# Recognition of a Smg homolog by a nanobody

The target, the protein Smg homolog from Gammaproteobacteria: MYTVEEYRKIDTAGQGFLMFLEQINVLDATTREMVIDRVMDLDAASISLEDLKWVVLMVLFNVPGKETAYAQMEDLIFDEVDGPLH

The starting binder, a 115-residue nanobody: QVQLQESGGGLVQAGGSLRLSCAASGSISSIYSMTWYRQAPGKQREWVATMSSNGLRLYASSVEGRFTLSRDNAKNTVYLQMNSLKPEDTAVYYCNLLDDVGRYWGQGTQVTVSS

Predicted structure:
Amino acid sequence: MYTVEEYRKIDTAGQGFLMFLEQINVLDATTREMVIDRVMDLDAASISLEDLKWVVLMVLFNVPGKETAYAQMEDLIFDEVDGPLH
Amino acid sequence: QVQLQESGGGLVQAGGSLRLSCAASGSISSIYSMTWYRQAPGKQREWVATMSSNGLRLYASSVEGRFTLSRDNAKNTVYLQMNSLKPEDTAVYYCNLLDDVGRYWGQGTQVTVSS
């Protein structure tokens, strides 16, 4: 459940994206909370979906043992632009 | 088509500084991000830093506090200011542009940090 302040910064599309990443095991509860914490530390009033994807990638790169999730997330970013599914 | 040109690499002593440039040209659509990666011989490519279209700047923990991104939107150029360089920063540095059409890579610029 997101706080009111988190809802202001991460809109419905962003929240849905994070939920999707958990469904496919790219994020877990710990890394999801790390992503949210980093978003809340940003100076911007809200975050775009494109920027949220980069925050996810940064968190996964910097957490030991998340190399597979990082690779999956990197593929999602690039497949979304280049892949026939999108 | 988008072309990327990295520049600013070279040989520098440990503790020194370099400023890398990544200039984008050609038929540039809506830019999502410009990203620096690096690859040392015999190692996997490593993400270094990303500048988003909205100016969000993200860094790998190994470089945070030492490397700083900036950009010149009039020139479609992103800069990586690298301070307090260490021998482990030695690598070929690549920039990558992601736009709404695809992603593009430059040829790379060599950075060598001597001890």

The site was mostly helical. Target W54, V55, M58 and F61 formed a hydrophobic patch, covered largely by the binder's CDR2 and framework. The acidic target residues E50 and D51 faced CDR1 and CDR2, while target F78 met CDR3.

All structures and outcomes here were computed, and none was tested by experiment. Numbering runs sequentially along each chain and follows no antibody scheme. Every mutation was in the binder and was made on the best design so far, which changed only when a variant improved on it.

## CDR3 at target F78

Under R103Y, predicted affinity fell below that of the starting design. Binder R103 had rested against target F78, whereas the tyrosine variant could not be placed reliably on the target. Aromatic rings often pair well, so the contacts did not explain the loss.

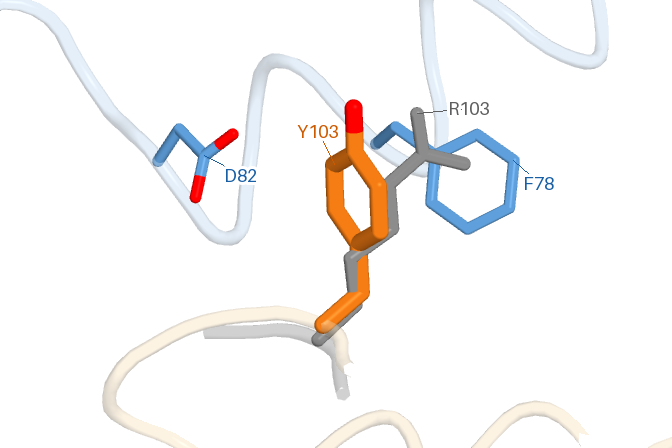
R103Y near target F78 and D82, with the old side chain in gray, the new one in orange and target residues in blue. The close-ups each come from a single predicted structure, whose polar contacts are dashed; the text follows the consensus of the predictions, so the two can differ.

R103T was evaluated next and gave a looser predicted binder than the starting design. No dependable complex emerged. Threonine is short and may have been unable to reach target F78 as arginine had.

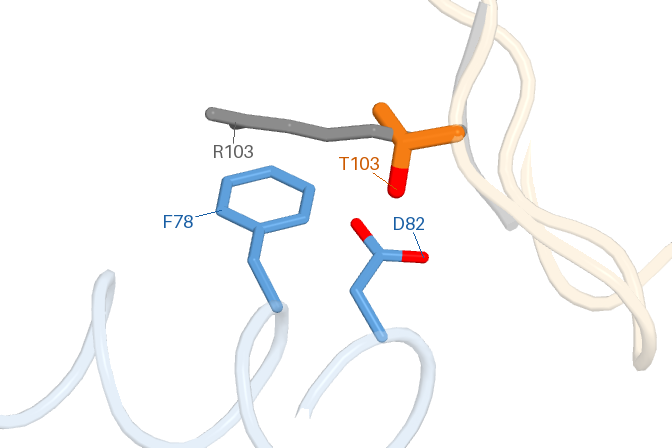
R103T laid onto the earlier design's pose, near target F78 and D82.

## CDR1 and CDR2 around the acidic edge

Relative to the starting design, S52D, L58P and L98A together seemed to disfavor the modelled complex. Binder S52 had hydrogen-bonded to target D51, binder L58 had covered target W54, V55 and M58, and binder L98 had touched target F78. The new arrangement was uncertain. Repulsion between aspartates and the loss of two large hydrophobic side chains were both plausible causes.

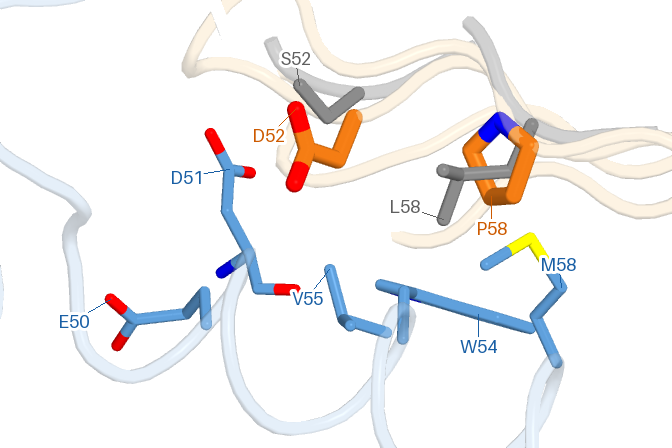
L58P and S52D laid onto the earlier pose, with target E50, D51, W54, V55 and M58.

Judged against the starting design, the Y32R variant's predicted hold was firmer. Tyrosine had simply leaned on target E50. Arginine kept that contact and added salt bridges to target E50 and E80, while binder N54 settled against target D51. A flexible, positively charged side chain probably suited the pair of carboxylates, and Y32R was carried forward.

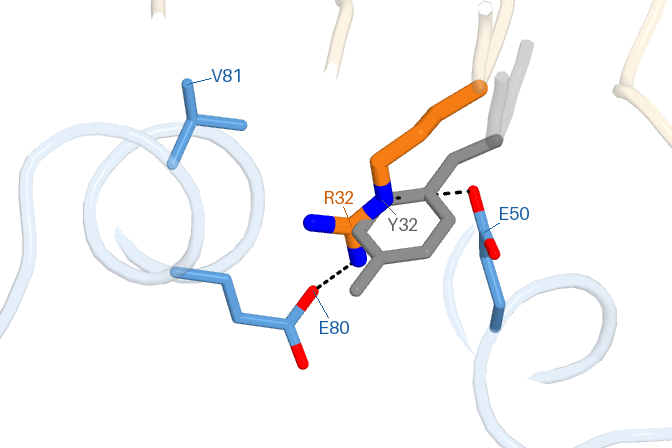
Y32R with target E50, E80 and V81.

S53T and N54R within CDR2 strongly disfavored predicted binding compared with the best design so far. Binder S53 had only grazed target E50, but binder N54 had hydrogen-bonded to target S48 and D51. The variant found no convincing placement, suggesting that added positive charge could not replace those short-range bonds.

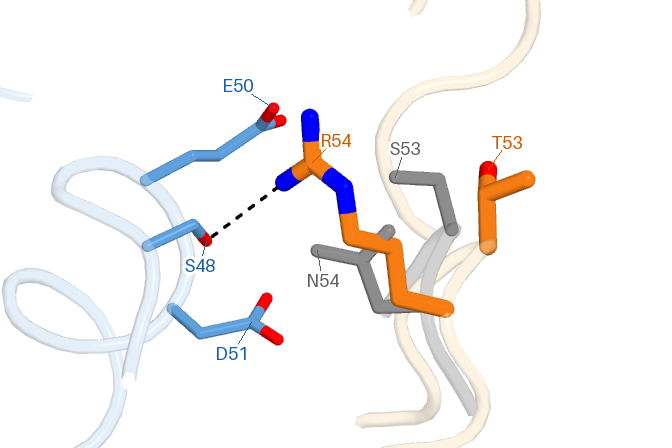
N54R and S53T with target S48, E50 and D51.

Under R32E and Y59D, computed affinity dropped sharply, and the binding mode became uncertain. Glutamate replaced the arginine that had bridged target E50 and E80, probably turning attraction into repulsion. Binder Y59 had only brushed target M58 and N62, although its replacement may also have contributed.

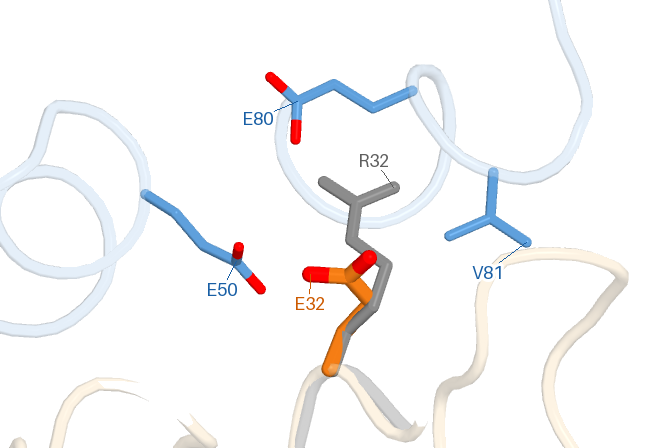
R32E laid onto the earlier pose, with target E50, E80 and V81.

The pair T50V and S52T produced a tighter predicted binder than the best design so far. Binder V50 lay against target W54, as threonine had, but offered a methyl group in place of a hydroxyl. Binder T52 retained serine's hydrogen bond to target D51 and added packing against target D51 and W54. More nonpolar surface around the indole ring likely helped, though neither mutation was tested alone. Both were kept.

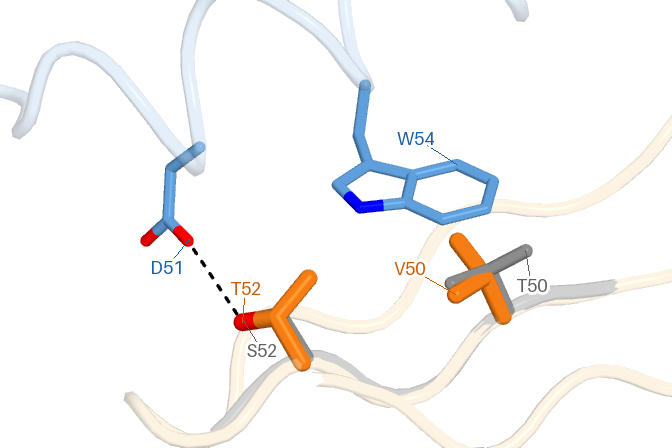
S52T and T50V with target D51 and W54.

## CDR2 and the CDR3 tip

Relative to the best design so far, N54S and V101S seemed to leave predicted complex formation unaffected, and they were not retained. Binder S54 still hydrogen-bonded to target D51, but lost asparagine's packing there and its bond to target S48, which suggested that these were dispensable. Binder position 101 skimmed target V81 with either side chain.

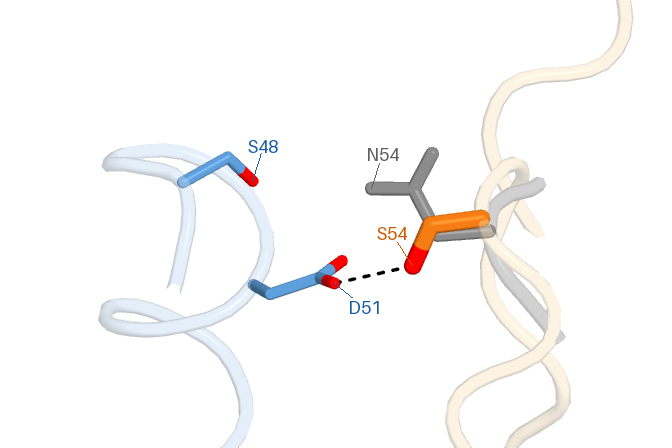
N54S with target S48 and D51.

The G102L variant's modelled hold was far looser than that of the best design so far. Glycine had made glancing contact with target V81, and leucine added only a similar touch on target D82. Elsewhere, binder Y37 lost its hydrogen bond to target E74, and binder S33 and N54 lost their packing against target W54 and D51, respectively. The loop may have needed glycine's small size or backbone freedom to seat the binder.

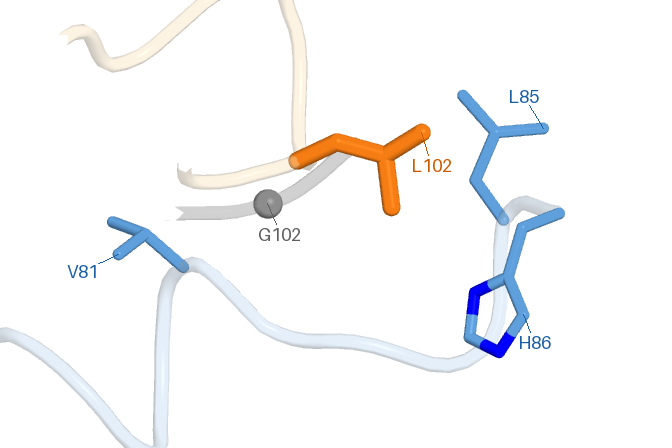
G102L with target V81, L85 and H86.

## CDR2 across the hydrophobic patch

L56N, L58R and R103H within the binding loops strongly disfavored predicted binding and left no trustworthy pose. Binder L56 had contacted target L42 and D51, binder L58 had covered target W54, V55 and M58, and binder R103 had met target F78. Burying polar or charged groups in place of the leucines was probably costly, but the histidine's share could not be separated.

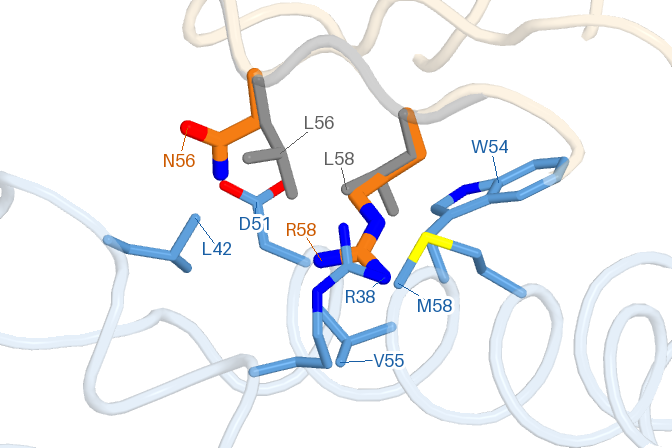
L58R and L56N laid onto the earlier pose, with target R38, L42, D51, W54, V55 and M58.

Under T52M and S53R, expected affinity moved steeply downward, and the complex was poorly defined. Methionine lacks the hydroxyl with which binder T52 had bonded to target D51, and it may have crowded target W54. Arginine added further bulk where binder S53 had scarcely reached target E50.

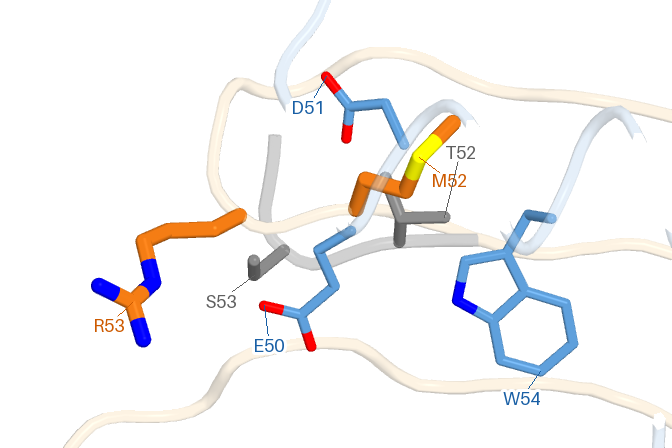
T52M and S53R with target E50, D51 and W54.

The design combining N54Y, L56R and R103S was predicted to bind far more loosely than the best design so far. It replaced side chains that had engaged target S48 and D51, target L42 and D51, and target F78, respectively. With three contact points altered and no reliable geometry, no single mutation could be blamed.

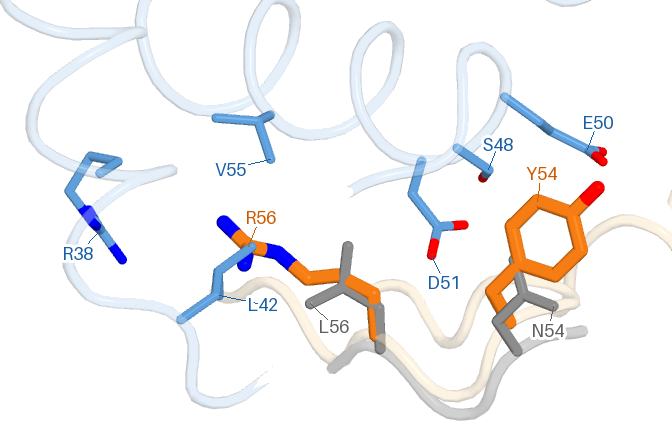
N54Y and L56R laid onto the earlier pose, with target R38, L42, S48, E50, D51 and V55.

Y59F appeared to leave the modelled complex about as favorable as the best design so far, and it was set aside. Either ring made only marginal contact with target M58 and N62, so the hydroxyl probably mattered little. Binder L98 lost a contact with target V81 at no evident cost.

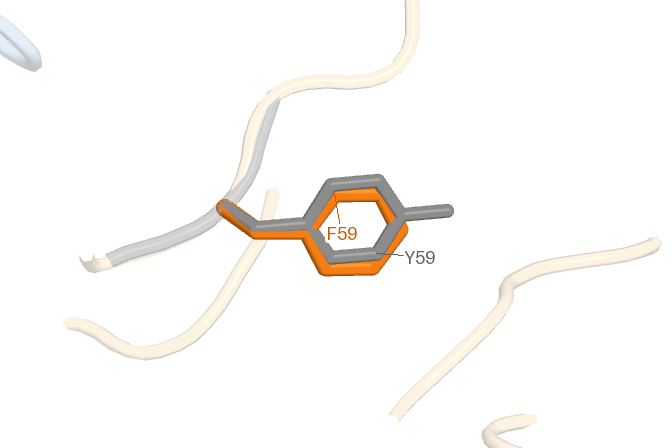
Y59F, with no target residue close enough to be drawn.

## CDR3 and the target's C-terminal loop

Judged against the best design so far, which now carried Y32R, T50V and S52T, the R103Y variant's predicted hold was firmer. Arginine had contacted target F78, whereas tyrosine also lay along target G83 and P84. Binder N96 gained contact with target F78, although binder E64 lost a salt bridge to target R38. The same mutation had weakened the starting design in the predictions. Possibly the intervening changes had steadied the binder enough for the flat ring to use the target's loop. R103Y was kept.

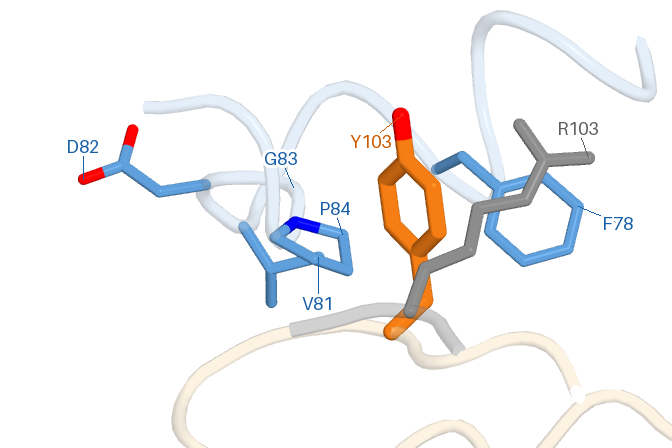
R103Y with target F78, V81, D82, G83 and P84.

## The rim and center of the interface

R57T, Y59F and D100Y within the binding loops favored predicted binding, and all three were carried forward. Before and after, binder position 57 had no stable target contact, position 59 brushed target M58 and N62, and position 100 grazed target V81. The salt bridge between binder E64 and target R38 returned, suggesting an indirect effect, but the mutated residues' own contacts did not explain the gain.

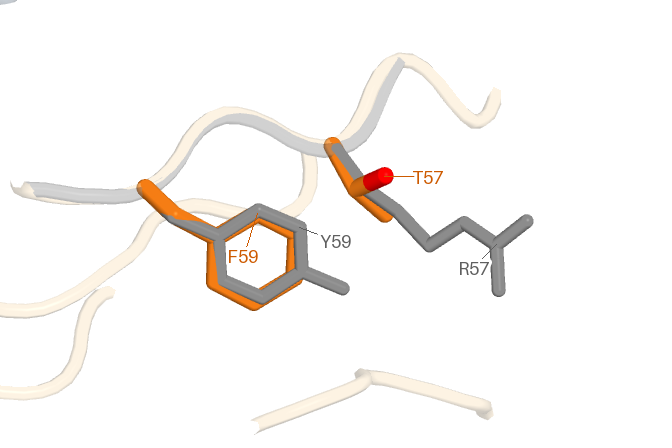
Y59F and R57T, with no target residue close enough to be drawn.

Under S33A and L56T, predicted affinity fell far below that of the best design so far. Binder A33 still met target W54, but binder T56 lost leucine's contact with target L42 and hardly reached target D51. Binder T35 and N96 also lost their packing against target W54 and F78, respectively, and binder S61 lost a hydrogen bond to target N62. Shortening binder position 56 was the likelier cause, though it was not isolated.

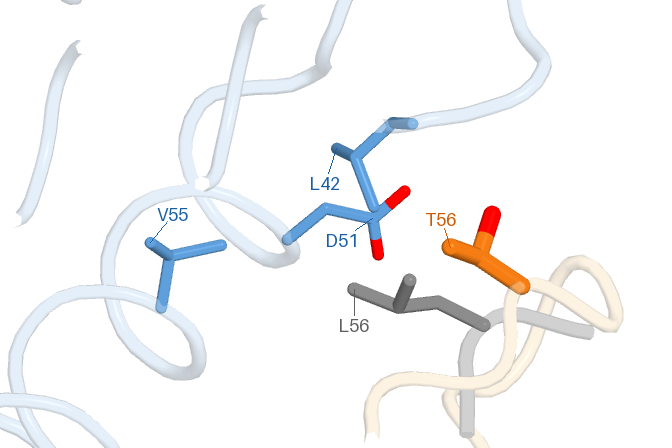
L56T with target L42, D51 and V55.

L58I, V101A and G102R together gave a much looser predicted binder than the best design so far. Isoleucine preserved the contacts with target W54, V55 and M58. Binder positions 101 and 102 had only skimmed target V81 and D82. Now A101 formed a backbone hydrogen bond with target D82, while R102 lay against target D82 and L85 and bonded to the backbone of target G83. Binder S61 lost its packing against target N62. These contacts did not account for so large a decline, although replacing binder G102 had been costly before.

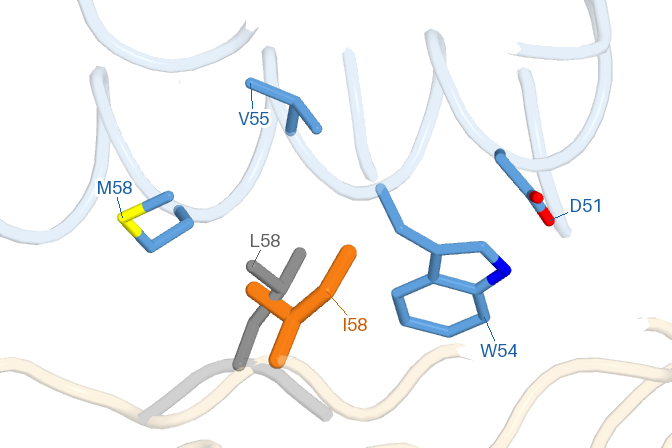
L58I with target D51, W54, V55 and M58.

## The interface as a whole

The best design overall carried Y32R, T50V, S52T, R57T, Y59F, D100Y and R103Y. It was predicted to bind far better than the starting design, with a confidently modelled interface.

Its sequence: QVQLQESGGGLVQAGGSLRLSCAASGSISSIRSMTWYRQAPGKQREWVAVMTSNGLTLFASSVEGRFTLSRDNAKNTVYLQMNSLKPEDTAVYYCNLLDYVGYYWGQGTQVTVSS

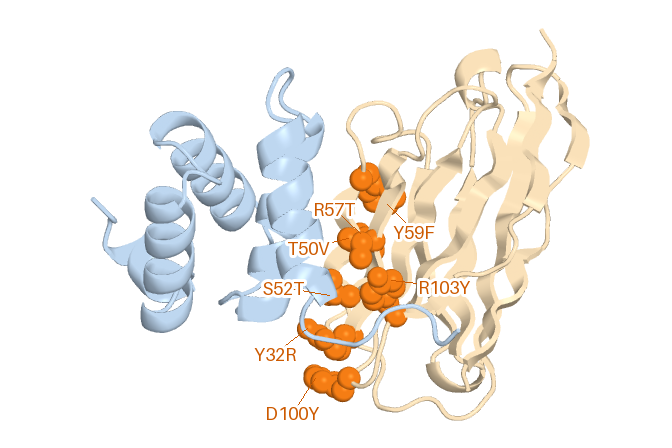
The final complex, with the target in pale blue, the binder in pale orange and the side chains that differ from the start as orange spheres.

The predictions favored nonpolar cover for the hydrophobic patch: binder V50 and L58 on target W54, binder W47 on target M58 and F61, and binder L56 reaching target L42. At the acidic edge, they favored arginine at binder position 32 for target E50 and E80, and compact hydrogen-bonding side chains at binder positions 52 and 54 for target D51. In the framework, binder Y37, S61 and E64 supplied polar links to target E74, N62 and R38. Binder N96, L98 and Y103 gathered around target F78, though the tyrosine helped only after CDR1 and CDR2 had changed.

The predictions disfavored replacing binder G102 with a large residue. They also went against designs with acidic residues at binder positions 32 or 52, bulky ones at 52 to 54, or polar ones in place of L56 and L58, although that evidence came from combined mutations.